Side-chain changes in a minibinder against a phage head-to-tail adaptor

The surface covered by the binder comprised a largely nonpolar helix face, neighbouring strands bearing a tryptophan and two aspartates, and the loops around them. It belonged to the head-to-tail adaptor of an unclassified Caudoviricetes phage.

Target sequence: MLTDAAIARLARHASAAVEGGGSGHTEYVHADSRRRYVVGGVVPARIFPIGTARPVIREAVRRMVRDAQAASLAFDTVGYWEDNGSVYVDLGDTWDWVGMAIAIGQLRSELAIYDRETGECLPVPPAFGALAR

Starting minibinder, 83 residues: MVDALIERLERALREEGIDFSSYPPESRANNAAIYLYAVMRSAGPRVERLKRVVSRDEARRVLEEMAERTGESDLRRYAEELR

This is the structural model for those sequences.
Amino acid sequence: MLTDAAIARLARHASAAVEGGGSGHTEYVHADSRRRYVVGGVVPARIFPIGTARPVIREAVRRMVRDAQAASLAFDTVGYWEDNGSVYVDLGDTWDWVGMAIAIGQLRSELAIYDRETGECLPVPPAFGALAR
Amino acid sequence: MVDALIERLERALREEGIDFSSYPPESRANNAAIYLYAVMRSAGPRVERLKRVVSRDEARRVLEEMAERTGESDLRRYAEELR
């Protein structure tokens, strides 16, 4: 269970990444996490236009974390990701096996997972059948 | 009891486009247990549909049984996290 101070710190650090110039950033809840693959989508992502004010992003992160804790959802990461004129903020967790991480990405309808060791995103194939949407 | 729960989850996952039928039976059951753990850690429309099929307590029991069957310590830890 994260304290209010820890949540505020996490939200501040994650929102600061918006100004970093890169296409994505992952903030880890526990600095000593060892699991290689990051899978977003623990809760539905929050989506903003590029250029959204940093305090708006910070408050969104705080709220996502509080809501996840109230729902007893564990998470290991706060992710920031830029794509096609939008900023995505999500909560994720970490996994040791690439096959498992991809399967969980399919479960959560994620487009990609993140490999901490290579620094690359790996695409998640869509699930089969009519329910893949 | 556990096998019936796994079968129920596999049917629901198949409806969501996730199918383990090509794997050996022990791999299918292990994957299903891990997916149950992931479902209980997630939210979203697909996840909520799956939560209506299997409860948190049922997921914990499947993970405990599969931990016993496989000797995988990670499965037991996952089960403890769902208490």

All structures, and every verdict on whether binding rose, fell or held steady, came from computation rather than measurement. Each design was made from the running best, initially the starting sequence, and its changes were carried forward only if it ranked higher. Target residues are always identified as such; all others are the binder's.

1. In N31L/R46E, the original N31 grazed target M100, while R46 lay against target L107 and hydrogen-bonded to target S109 and the backbone of target Q106. The design ranked lower. It could not be placed reliably on the target, possibly because glutamate cannot donate those hydrogen bonds, although N31L may have contributed.

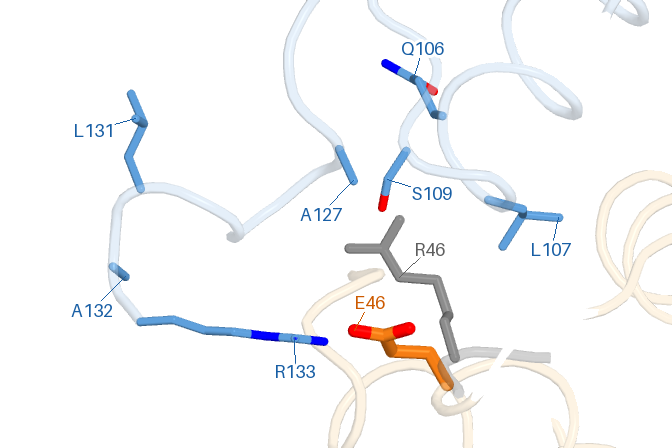
R46E beside target Q106, L107, S109 and A127, with the old side chain gray, the new one orange and target residues blue. Each close-up shows one of several predicted models, with close polar atoms joined by dashes; the text follows the consensus of the predictions, so the two can differ.

2. S42F replaced a loop serine that hydrogen-bonded to target R108. The change was predicted to impair binding. No dependable complex emerged; phenylalanine lacks the hydroxyl and may also have been too bulky.

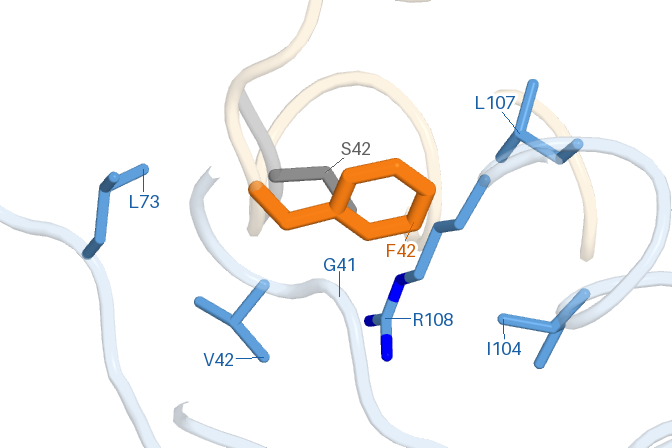
S42F laid onto the earlier design's pose, near target V42, L73 and R108.

3. E15M/R77D altered E15 in helix 1, which had no lasting target contact, and R77 in helix 5, which sat near the like-charged target R35. The pair was predicted to be neutral. Neither new residue engaged the target steadily, though V47 now met target L107. Removing the repulsion apparently offered little in this combination.

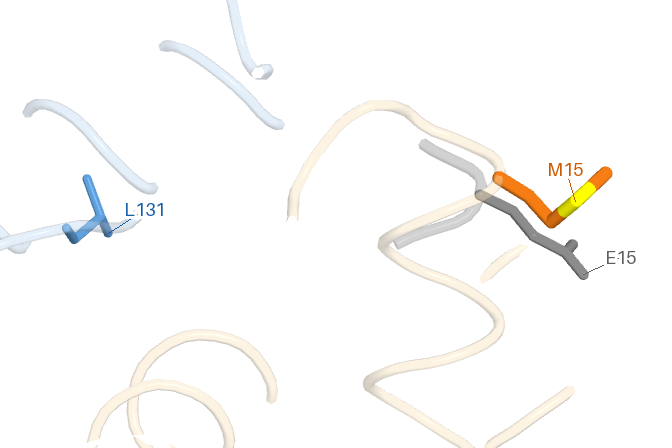
E15M near target L131.

4. Y35I/R77K changed the same arginine along with Y35 in helix 2, which rested on target A103 and L107 and hydrogen-bonded to the former's backbone. This design ranked higher and became the running best. I35 contacted target M100, Y23 reached target G99 and A103, and A38 met target W95, while K77 had no stable partner. A smaller residue at 35 may have let its neighbours settle closer, but the two changes were not separated.

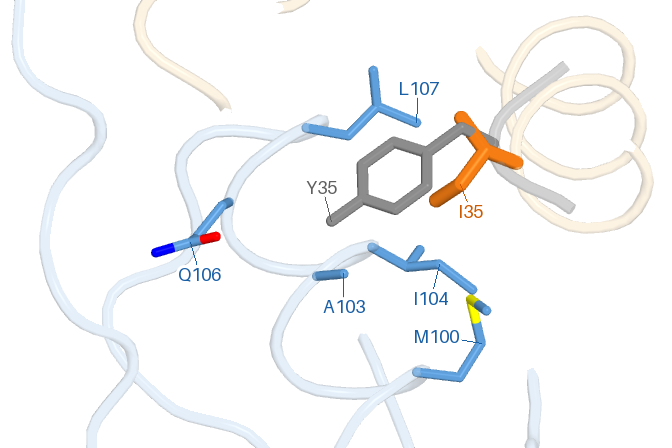
Y35I among target M100, A103, I104 and L107.

5. R46E, now alone, replaced the helix 3 arginine that engaged target Q106, L107 and S109. By the model, the result was less likely to bind. Its position on the target was uncertain, plausibly because a carboxylate is a poor partner for the oxygen atoms that arginine had approached.

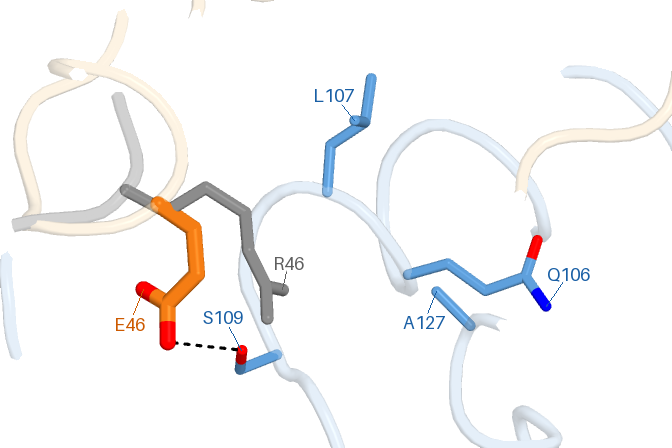
R46E with target Q106, L107, S109 and A127.

6. A43Y/R46W put aromatic rings in place of that arginine and of loop residue A43, whose backbone hydrogen-bonded to that of target V42. The pair was predicted to be severely damaging. No convincing arrangement was found; either ring could have crowded the interface.

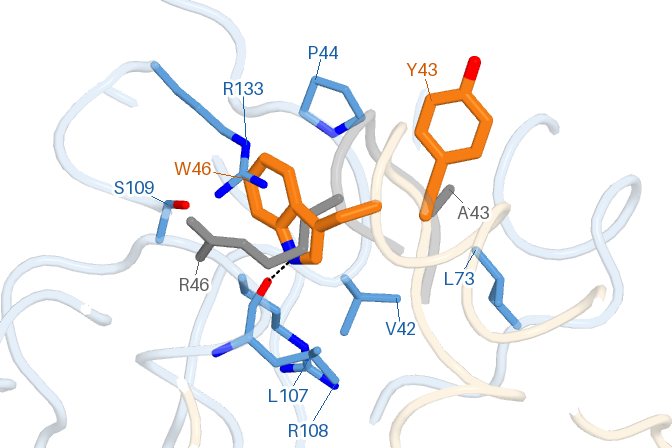
A43Y and R46W amid target V42, P44, L73, L107 and S109.

7. I35L exchanged the isoleucine touching target M100 for its isomer. The change was predicted to be tolerated, and the running best kept I35. Leucine reached both target M100 and A103, while R41 lost its packing against target D93 and D74 no longer lay near the like-charged target D96. These gains and losses may have cancelled.

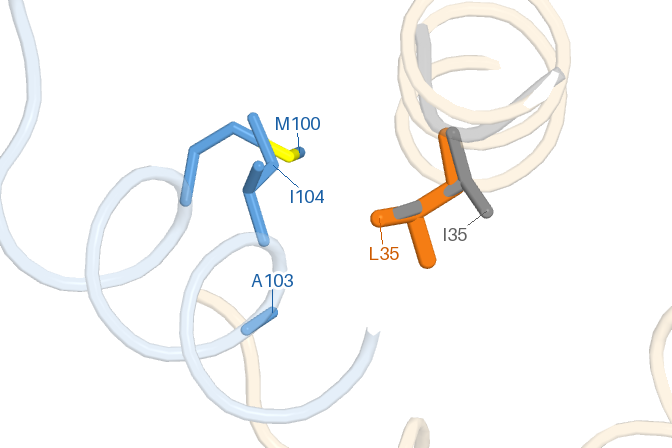
I35L beside target M100, A103 and I104.

8. E15L/S42E changed E15, which lacked a steady partner, and the serine bonded to target R108. The design ranked far lower and had no well-defined binding mode. Although glutamate might be expected to suit an arginine, it may have been too long for this loop; E15L was not assessed separately.

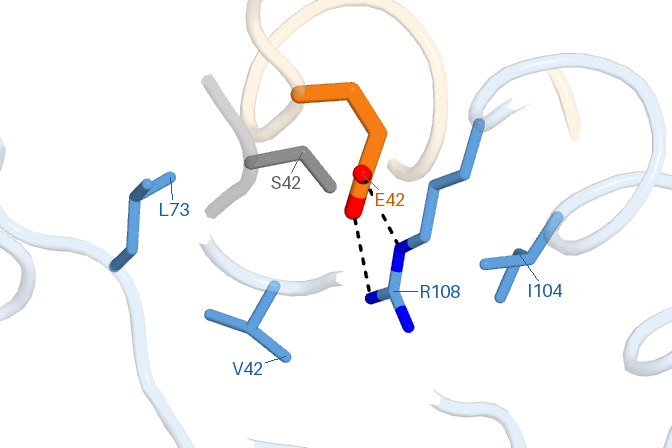
S42E near target V42, L73, I104 and R108.

9. R14H/R41E replaced two arginines. R14 made no persistent contact, whereas R41 formed salt bridges with target D76 and D93, lay against target A74 and D93, and hydrogen-bonded to the backbone of target A74, despite nearby target R35 and R108. The outcome was predicted to be strongly deleterious. The complex became ill-defined, most likely because an acid now faced two aspartates, though R41E was not tested alone.

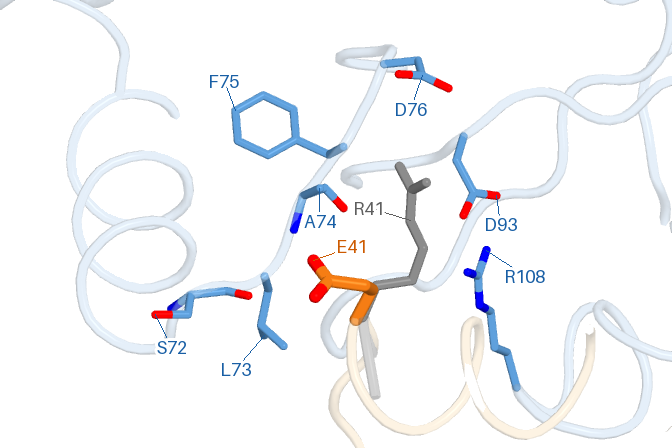
R41E laid onto the earlier design's pose, with target A74, D76, D93 and R108.

10. L9F/Y23F involved L9, without a steady contact in helix 1, and loop residue Y23, which lay over target G99 and A103. Predicted to be advantageous, both changes entered the running best. F23 contacted target W97, G99 and M100, F9 remained unengaged, and D74 was no longer close to target D96. Losing the hydroxyl may have suited this nonpolar patch, although an indirect effect of F9 could not be excluded.

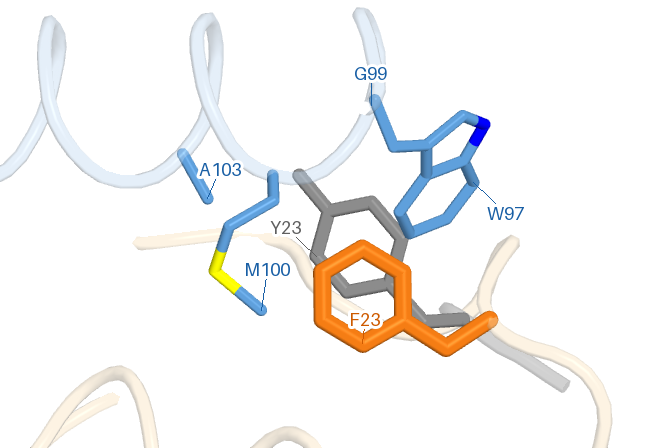
Y23F with target W97, G99, M100 and A103.

11. S42G removed the side chain that hydrogen-bonded to target R108. This was predicted to impair binding greatly, and the binder found no reliable placement. Since glycine cannot crowd its neighbours, the missing hydroxyl was the simplest explanation shared by all replacements here, perhaps compounded by a looser loop.

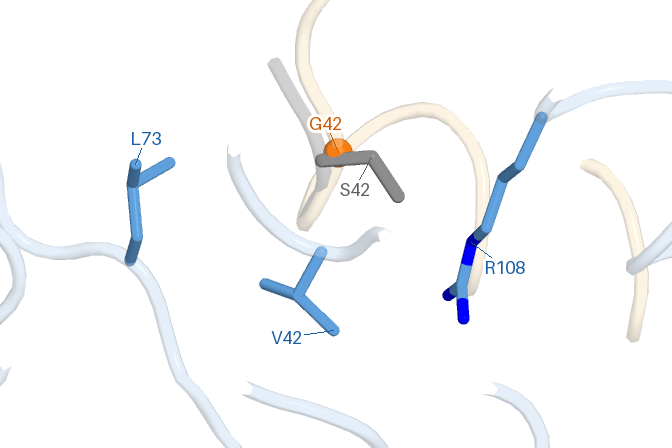
S42G near target V42, L73 and R108.

12. F23M/A38M substituted methionine for the ring on target W97, G99 and M100 and for the helix 2 alanine against target W95 and I104. The model made this design much less likely to bind. No trustworthy contacts could be read; loss of the ring, overfilling at position 38, or both may have been responsible.

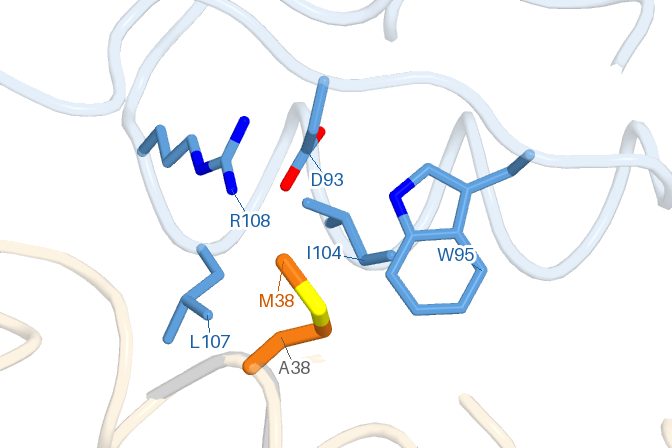
A38M among target D93, W95, I104, L107 and R108.

13. I35L was applied again, now alongside F9 and F23, with I35 still touching target M100. It was predicted to be beneficial and was carried forward. Leucine again added target A103, this time with no contact lost elsewhere, suggesting that its value depended on the surrounding residues.

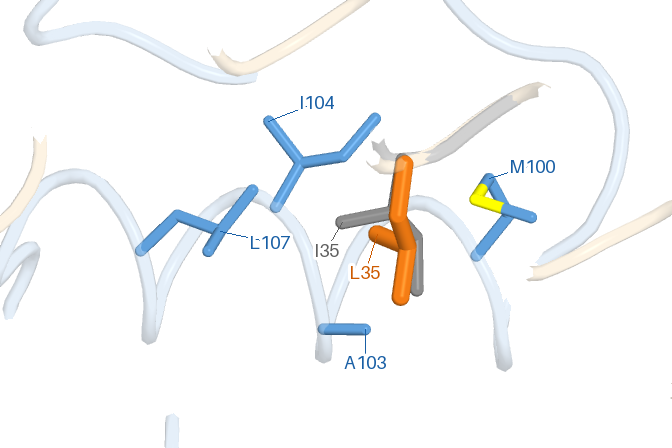
I35L with target M100, A103, I104 and L107.

14. V2I enlarged a helix 1 residue that had no regular contact with the target. The design ranked about level with the running best. I2 was equally uninvolved, as expected of a conservative change away from the interface.

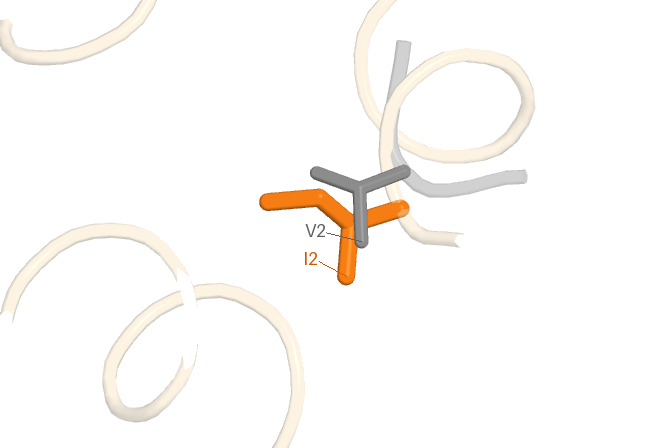
V2I, with no target residue close enough to be drawn.

15. V39A/A43G trimmed the helix 2 valine on target L107 and the alanine paired through its backbone with target V42. The pair was predicted to be neutral and was not retained. Both contacts survived, and L35 additionally met target I104. Neither interaction seemed to need the deleted methyl groups.

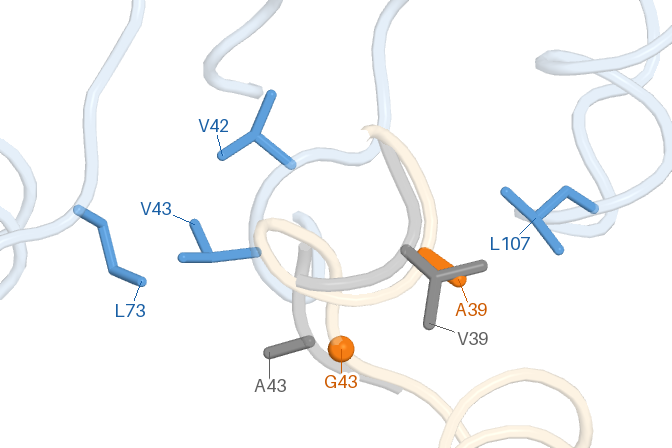
V39A and A43G beside target V42, V43, L73 and L107.

16. R46Q placed an uncharged amide where arginine engaged target Q106, L107 and S109. It was predicted to be tolerated, leaving the running best unchanged. Q46 lost the bond to target Q106 but kept the other two contacts. Positive charge thus appeared dispensable, and glutamine's ability to donate hydrogen bonds may have distinguished it from glutamate.

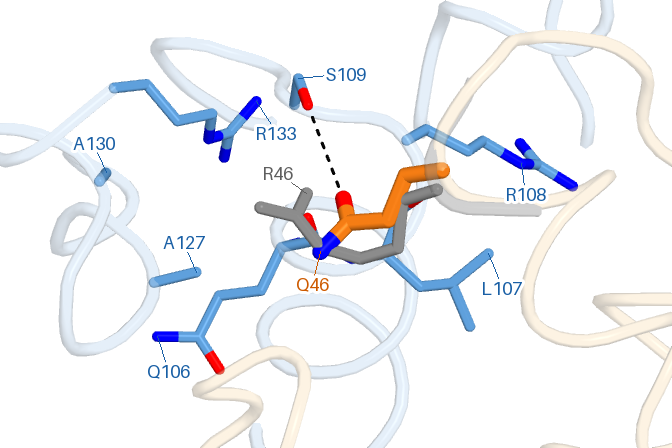
R46Q near target Q106, L107, R108 and S109.

17. V47A shortened a helix 3 residue that only brushed target L107. The change was predicted to improve binding and joined the running best. A47 remained marginal, while L35 gained contact with target I104 and I18 lost contact with target Q106. A subtle reseating was possible, but the contacts did not clearly explain the gain.

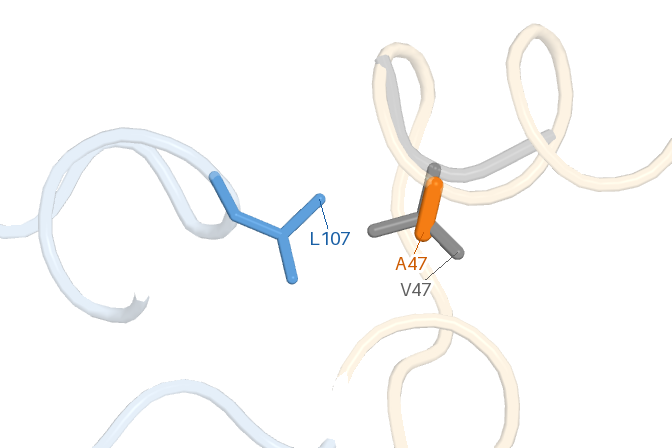
V47A beside target L107.

18. A47W introduced an indole where alanine lay at the fringe of target L107. The design ranked far lower. The model could not settle on a complex, suggesting that there was too little room for so large a group.

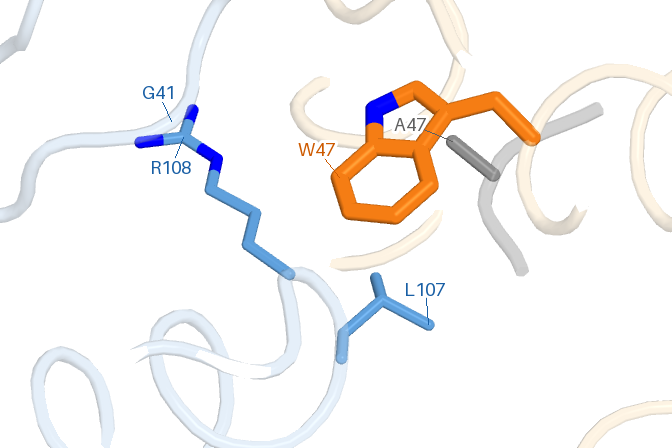
A47W near target G41, L107 and R108.

Design 17 was the best overall. It differed from the start by L9F/Y23F/Y35L/V47A/R77K, ranked far higher, and had a confidently predicted interface.

Final sequence: MVDALIERFERALREEGIDFSSFPPESRANNAAILLYAVMRSAGPRAERLKRVVSRDEARRVLEEMAERTGESDLRKYAEELR

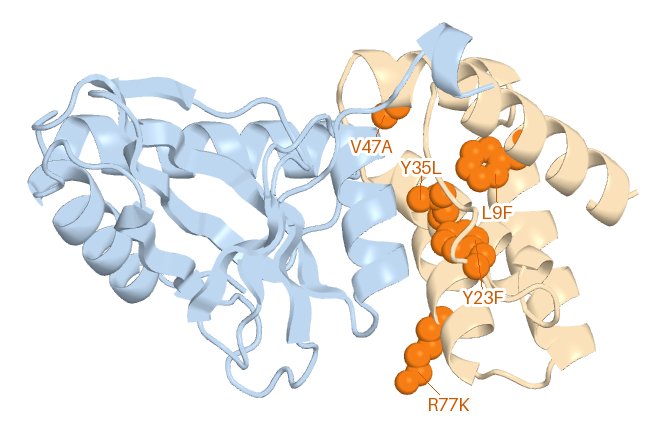
The final complex, with the target pale blue, the binder pale orange and side chains differing from the start as orange spheres.

The predictions favored a closely fitted nonpolar surface over target W95, W97, M100, A103, I104 and L107. In the best design, this centred on phenylalanine at 23, leucine at 35 and alanine at 38, supported by I18, N31, I34, Y37 and V39. Alongside it, they favored arginine at 41 facing target D76 and D93, serine at 42 for target R108, arginine or glutamine at 46 for target S109, and a small residue at 47. The backbones of G17 and A43 paired with those of target F128 and V42, respectively. By the model, the changes to avoid were replacement of S42, an acid at 46 and great bulk at 47. On the weaker evidence of paired changes, an acid at 41, loss of the ring at 23, large residues at 38 or 43 and tryptophan at 46 were also disfavored.